The target is long-chain-alcohol dehydrogenase 2 from Marinilabiliales bacterium.

Target sequence: MRARIMYAATCALNELTMFGRKGGDWGVHGLGHVFSFLYGIPHGATLSAIYPAWMRHIATRDEARITEFGKAVFGVAGVDKTIEQTMKMFSSFLSPVSLSDLKIGNFDEEKVIEAMVKSGATGYHYGLNEEDFRAILGYMKV

Starting minibinder: GFDDDFDDADEAFNELKDLLEELRDEAEDDDDAEEIEEQIRILRRIRDRARRSGSPAARGLRILFMIMKDALLQ

The two are predicted to dock like this:
Amino acid sequence: MRARIMYAATCALNELTMFGRKGGDWGVHGLGHVFSFLYGIPHGATLSAIYPAWMRHIATRDEARITEFGKAVFGVAGVDKTIEQTMKMFSSFLSPVSLSDLKIGNFDEEKVIEAMVKSGATGYHYGLNEEDFRAILGYMKV
Amino acid sequence: GFDDDFDDADEAFNELKDLLEELRDEAEDDDDAEEIEEQIRILRRIRDRARRSGSPAARGLRILFMIMKDALLQ
Repeated sequence: MRARIMYAATCALNELTMFGRKGGDWGVHGLGHVFSFLYGIPHGATLSAIYPAWMRHIATRDEARITEFGKAVFGVAGVDKTIEQTMKMFSSFLSPVSLSDLKIGNFDEEKVIEAMVKSGATGYHYGLNEEDFRAILGYMKV
Repeated sequence: GFDDDFDDADEAFNELKDLLEELRDEAEDDDDAEEIEEQIRILRRIRDRARRSGSPAARGLRILFMIMKDALLQ
């Protein structure tokens, strides 16, 4: 029952119909699927662990997107406070917010990068490449 | 525009709220149920702020609500 519920309710089906139309970033989604594939982590938990790191990385290119979101949604100023509030929101639901929260015993960054490259997963808005995914993974470690 | 984008975030909020209400109704004791109620109040406050902002930048709130809903279903 639970495996069928996860499959039917997976972010892949809902996110394909909504992220593509509502400005989602498929690079985050693709990275989440790679974590699920390699390590068996439920997809939602992969996304909550990735999204703060993605925000940190995107802020190096498009700070305004992150700061304007934080102001509109949380009423806070700046990149740091916006990411902090996002992580607090996920943590209040006991969702992981970092790589260590995912409790992966034998994490292999090069395997993750290889899977991302082979899958061709990129962000529609930002066109993320291997260097970008390495940066995102780096932000997930802290 | 913004009204269309926010309707989607509001729908995602309602889906998350409905799931939380089910968990609250199944909670083992009053302390767990109250914690869930407080979470719903916090989420509603966030949704209401985003609506009042009128800002296209709030578009991403729908994504955060969907992530939290998916995490609860796991």

All structures and binding effects here are computed, not measured.

## Trial 1: Q39Y

Q39Y leaves the design a far weaker predicted binder. Binder Gln39, in helix 2, hydrogen-bonds to the backbone of target Ser92 and rests against target Phe93. The variant cannot be placed reliably on the target, perhaps because a bulky ring cannot reproduce the amide's hydrogen bond. The starting design remains the template, the running best on which each trial builds.

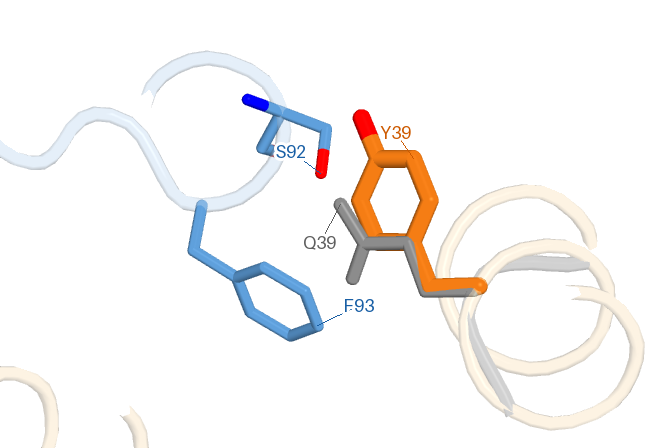
Q39Y overlaid on the template's pose near target Ser92 and Phe93, with the old side chain gray, the new one orange and target residues blue. Here and below, any dashes link polar atoms that lie close in one sampled model; the text goes by what most predictions agree on, which may be fewer bonds.

## Trial 2: R59N

Predicted effect on affinity, R59N: strongly detrimental. Binder Arg59, in helix 3, has no steady target partner, and the variant's placement is uncertain, so the contacts do not explain the loss. Arg59 stays.

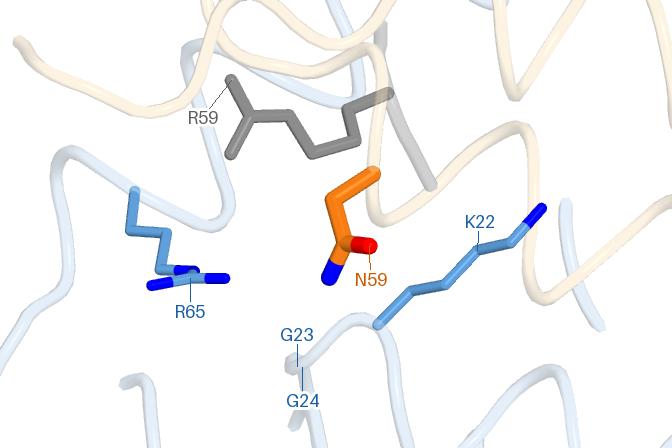
R59N with target Lys22, Gly23, Gly24 and Arg65.

## Trial 3: L20Y, R49L, L61I

One would expect the L20Y/R49L/L61I variant to bind far more weakly than the template, and it is dropped. In the template, binder Leu20 meets target Phe93, binder Arg49 lies along target Ala72 through Gly75, and binder Leu61 touches target Val73. No dependable pose emerges once all three are reshaped, and no single substitution can be blamed.

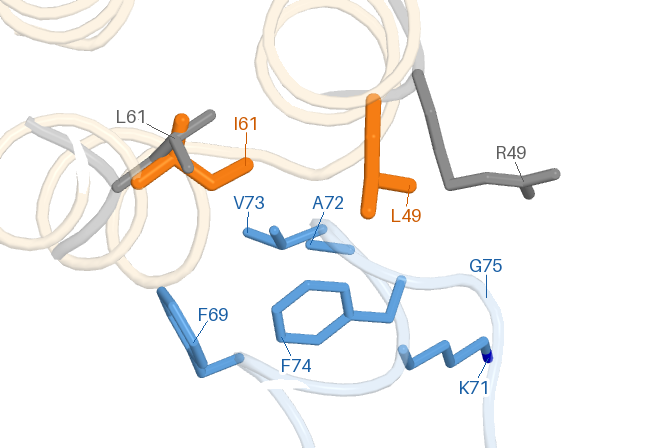
R49L and L61I overlaid on the template's pose near target Ala72, Val73, Phe74 and Gly75.

## Trial 4: L43R, I67R, D70A

L43R, I67R and D70A leave the design a much weaker predicted binder, so the template stands. Binder Leu43 contacts target Met89 and Phe93, binder Ile67 sits among target Leu47, Ser48, Tyr51 and Phe90, and binder Asp70 touches target Gly44. The variant has no convincing pose. Burying two charged arginines on a largely hydrophobic surface is a plausible cause, though D70A may contribute.

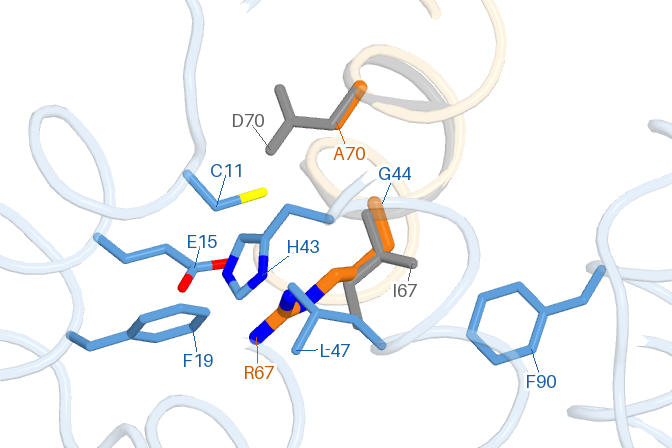
I67R and D70A overlaid on the template's pose near target Gly44, Leu47 and Phe90.

## Trial 5: A57Y

Modelled effect on affinity, A57Y: strongly detrimental. Binder Ala57, in helix 3, lies against target Glu68. Tyrosine may be too large for that space, though the variant's geometry is too uncertain to tell. Alanine is retained.

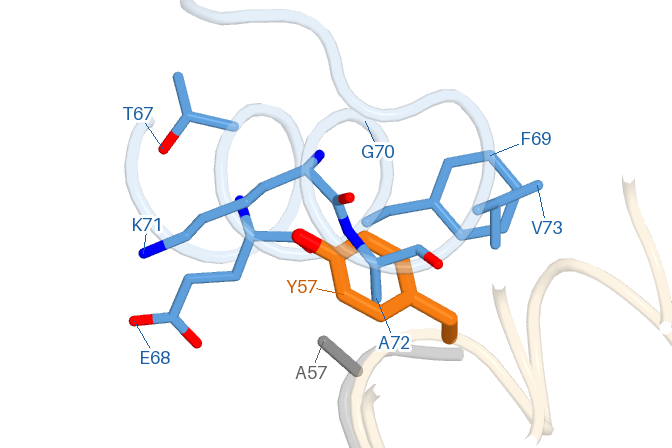
A57Y overlaid on the template's pose near target Glu68, Phe69 and Ala72.

## Trial 6: D8L, A71F, Q74A

One would expect the D8L/A71F/Q74A variant to bind more tightly than the template, which it replaces. In helix 3, binder Ala71 only grazes target Ser95, whereas Phe71 reaches target Gly44, Ala45, Leu94, Ser95 and Pro96. D8L gives up a salt bridge to target Lys22, and binder residue 74 still touches target Pro42.

The pose also shifts: binder Ile63 gains target Leu16, and binder Arg62 loses target Met18. The surface covered by the new ring is the likeliest source of the gain, but A71F is not tested alone.

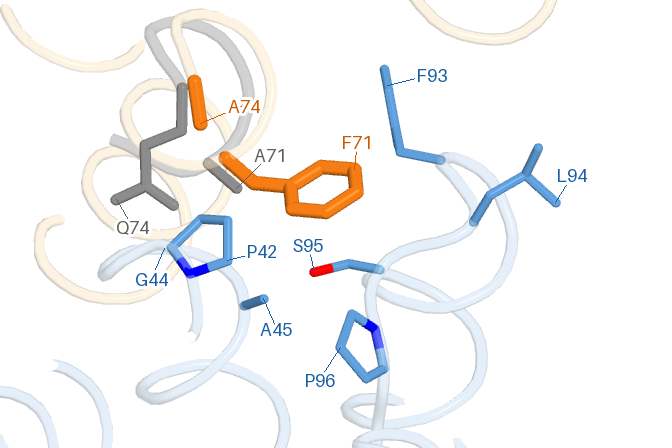
A71F and Q74A with target Pro42, Gly44, Ala45, Leu94, Ser95 and Pro96.

## Trial 7: G60W

G60W leaves the design a weaker predicted binder and is not kept. Binder Gly60, in helix 3, just brushes target Phe69. Tryptophan reaches target Phe19, Trp26, Arg65, Ile66 and Phe69, and binder Ala57 also picks up that last residue. The cost of accommodating the large ring may outweigh these added contacts.

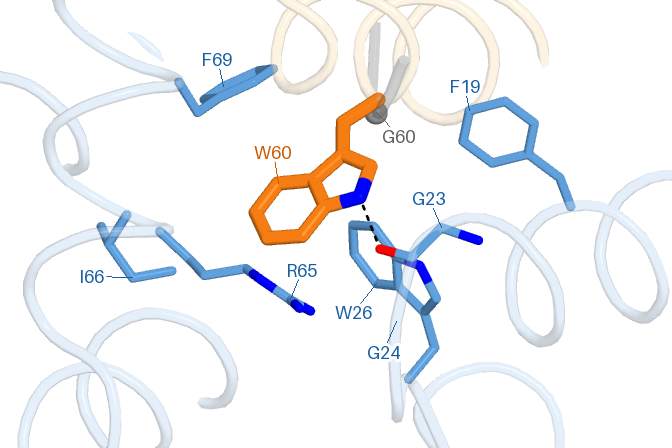
G60W with target Phe19, Trp26, Arg65, Ile66 and Phe69.

## Trial 8: R49K

Computed effect on affinity, R49K: strongly detrimental. Binder Arg49, in helix 2, covers target Ala72 through Gly75, where a helix ends. Lysine keeps the charge but yields no reliable pose, suggesting that arginine's reach or flat guanidinium group matters. Arg49 stays.

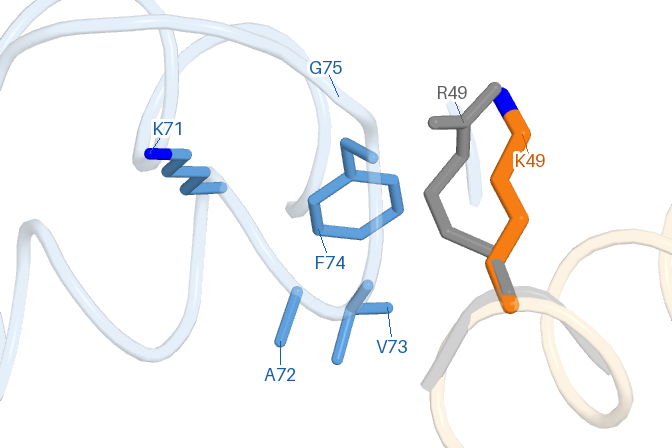
R49K with target Ala72, Val73, Phe74 and Gly75.

## Trial 9: A50Y

One would expect the A50Y variant to bind much more weakly than the template, which is unchanged. Binder Ala50, in helix 2, sits against target Val73. With tyrosine the complex is poorly defined, possibly because a gap suited to a methyl group cannot hold a ring.

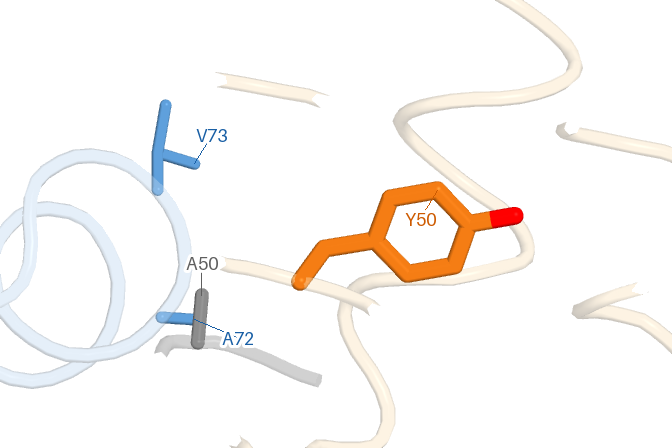
A50Y with target Ala72 and Val73.

## Trial 10: G60L

G60L leaves the design a far weaker predicted binder and is discarded. Binder Gly60 makes only glancing contact with target Phe69, and the leucine variant has no trustworthy placement. Together with G60W, this suggests that bulk is unwelcome here, although size alone does not explain why leucine fares worse.

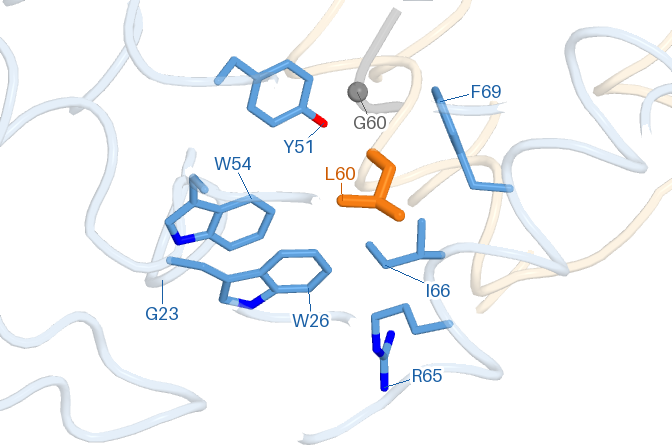
G60L with target Trp26, Tyr51, Arg65 and Phe69.

## Trial 11: L8R, L20Y, Q39T

Predicted effect on affinity, L8R with L20Y and Q39T: strongly detrimental. Binder Leu8 has no steady partner, but binder Leu20 and Gln39 both touch target Phe93, and the glutamine hydrogen-bonds to target Ser92. Threonine may be too short and tyrosine too large, but the pose is unresolved and the effects cannot be separated. The template stands.

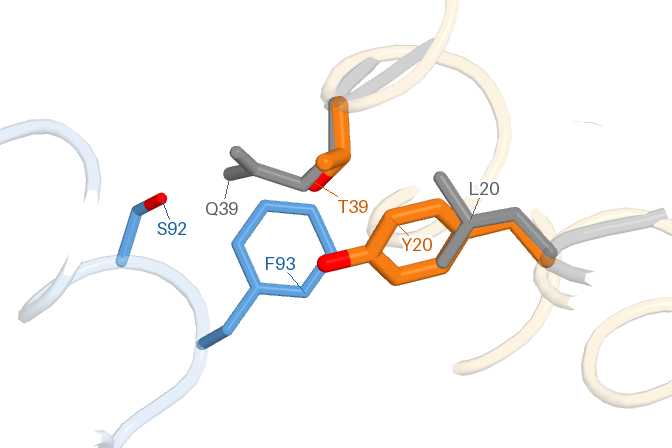
Q39T and L20Y overlaid on the template's pose near target Ser92 and Phe93.

## Trial 12: L8Y, Q39V, F71Q

One would expect the L8Y/Q39V/F71Q variant to bind far more weakly than the template, and it is set aside. Valine's side chain cannot hydrogen-bond to target Ser92, and F71Q swaps the ring beside target Leu94 and Pro96 for a polar amide. Either could explain why no clear pose is found. L8Y alters a position without steady contacts but cannot be ruled out.

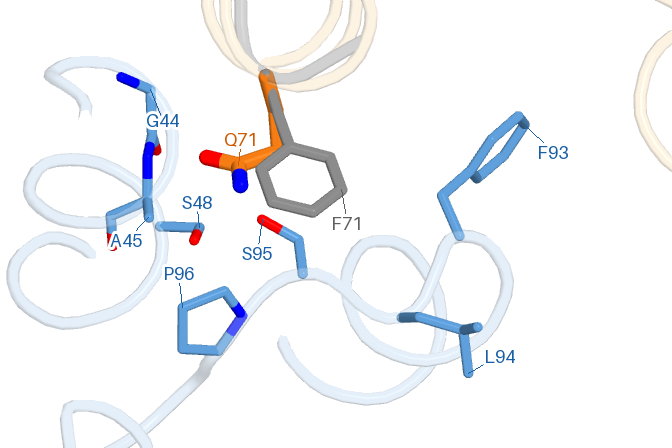
F71Q overlaid on the template's pose near target Gly44, Ala45, Leu94, Ser95 and Pro96.

## Trial 13: A74Q

A74Q leaves the design a stronger predicted binder and enters the template. Restored at the binder's C-terminus, Gln74 keeps alanine's contact with target Pro42 and adds hydrogen bonds to the backbone of target Gly44 and Ala45. Binder Asp70 loses its hydrogen bond and packing with target Gly44, apparently a worthwhile exchange. The reversal implies that the gain in trial 6 comes despite Q74A.

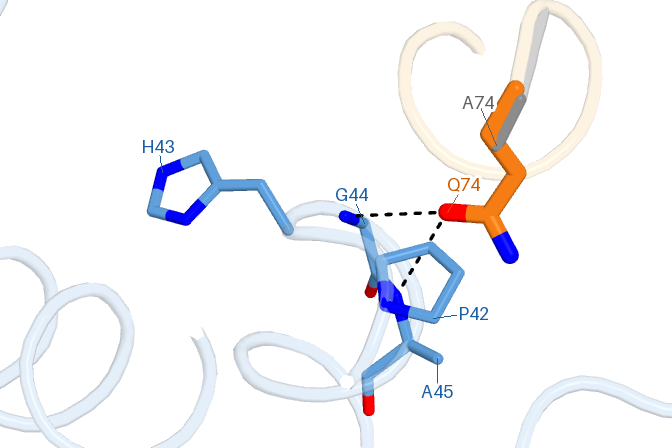
A74Q with target Pro42, His43, Gly44 and Ala45.

## Trial 14: L8S, L20I, L61I

Modelled effect on affinity, L8S with L20I and L61I: strongly detrimental. Binder Leu20 and Leu61 contact target Phe93 and Val73 respectively, while binder Leu8 has no steady contact. The variant cannot be positioned with confidence. Isoleucine branches closer to the backbone and may disturb the helices or their fit, but the cause is not isolated. All three leucines stay.

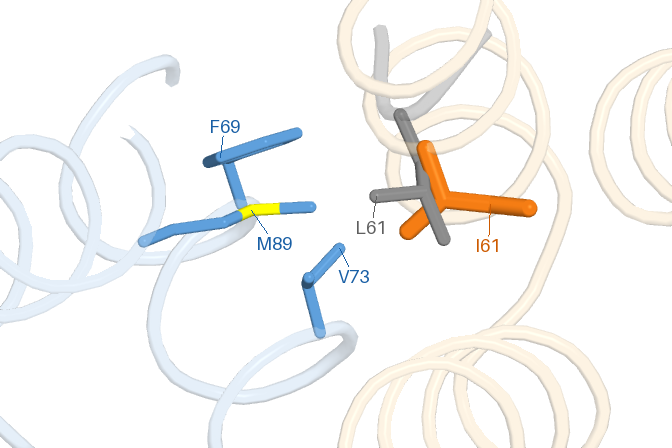
L61I overlaid on the template's pose near target Phe69, Val73 and Met89.

## Trial 15: M68L

One would expect the M68L variant to bind more tightly than the template, and it is carried forward. Binder Leu68, in helix 3, meets target Met89, Phe90 and Phe93 just as methionine does, while binder Gln74 loses its hydrogen bond to target Gly44. The contacts therefore do not explain the gain. Leucine is less flexible and may give up less freedom on binding.

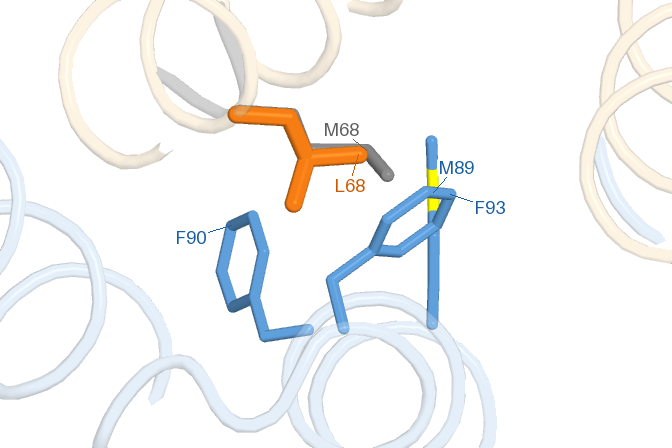
M68L with target Met89, Phe90 and Phe93.

## Trial 16: G60L

G60L, tried on the updated template, leaves the design a much weaker predicted binder. This time a pose is available: where glycine skims target Phe69, leucine contacts target Arg65 and Phe69. Binder Ala57 also gains target Phe69, as with G60W. The added contacts again bring no benefit, perhaps because helix 3 seats less comfortably. Gly60 stays.

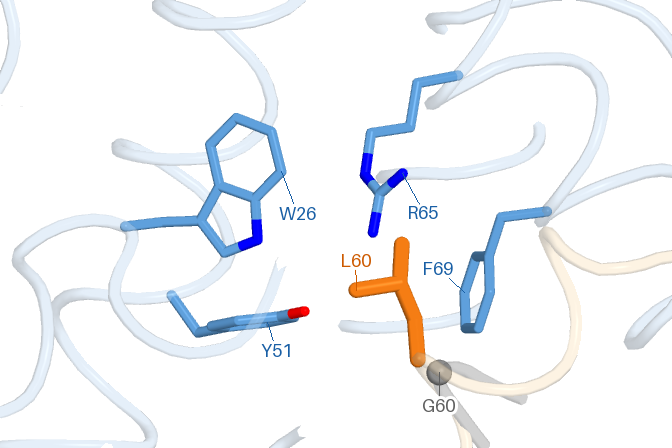
G60L with target Trp26, Tyr51, Arg65 and Phe69.

## Trial 17: L64M

Computed effect on affinity, L64M: detrimental. Binder Leu64, in helix 3, sits among target Tyr51, Phe69, Thr86, Met89 and Phe90. Methionine keeps these and adds target Phe74, while target Met89 gains binder Ile46 and loses binder Phe65. As at position 68, the less flexible leucine may suit a hydrophobic site better, and it is retained.

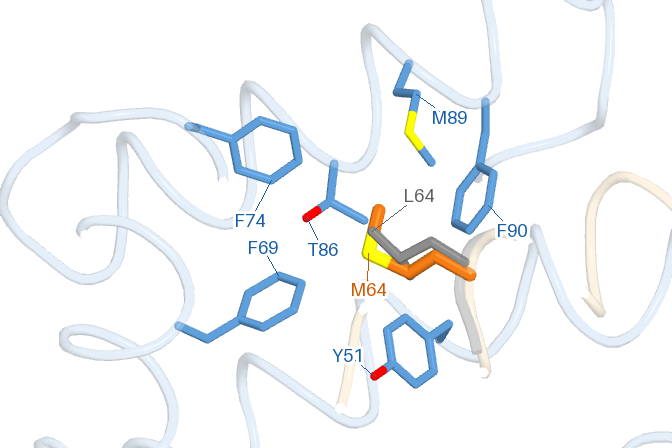
L64M with target Tyr51, Phe69, Phe74, Thr86, Met89 and Phe90.

## The best design

The design from trial 15 is best overall, differing from the start by D8L, M68L and A71F. It is predicted to bind far better than the starting design, and its interface is modelled with confidence.

Final sequence: GFDDDFDLADEAFNELKDLLEELRDEAEDDDDAEEIEEQIRILRRIRDRARRSGSPAARGLRILFMILKDFLLQ

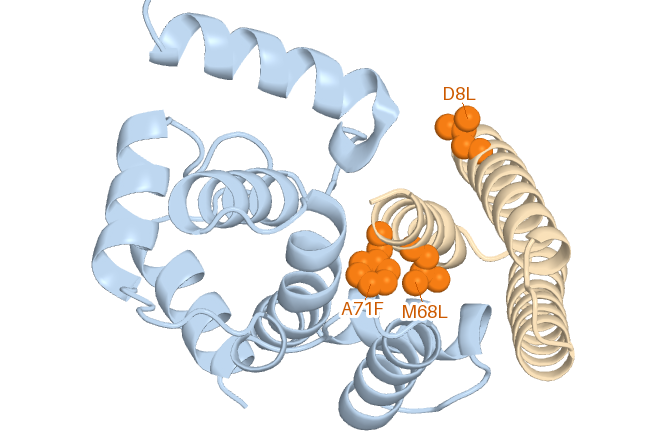
The whole final complex, with the target pale blue, the binder pale orange and side chains that differ from the start as orange spheres.

## What the target wants

The predictions favor a hydrophobic face on binder helix 3, with Leu64, Ile67 and Leu68 covering the patch around target Tyr51, Phe69, Met89, Phe90 and Phe93. Leucine is preferred to methionine at both 64 and 68. Binder Phe71 extends this face toward target Leu94 through Pro96, although its benefit is not separated from that of D8L. Glutamine is favored over alanine at binder position 74, beside target Pro42, though its hydrogen bonds to the target backbone are not a steady feature of the final model.

Around this core, the favored design keeps binder Leu20, Leu43 and Leu72 against target Phe93, and binder Gln39 hydrogen-bonded to the backbone of target Ser92. Binder Arg49, Ala50 and Leu61 gather around target Val73, and lysine does not stand in for that arginine.

The predictions disfavor bulky replacements for binder Ala50, Ala57 and Gly60, tyrosine at 39 and asparagine at 59. Charge at 43 and 67 and reshaping of Leu20 and Leu61 also look risky, though these are tested only in combination. At positions 60 and 64, side chains that touch more of the target still give weaker predicted binding.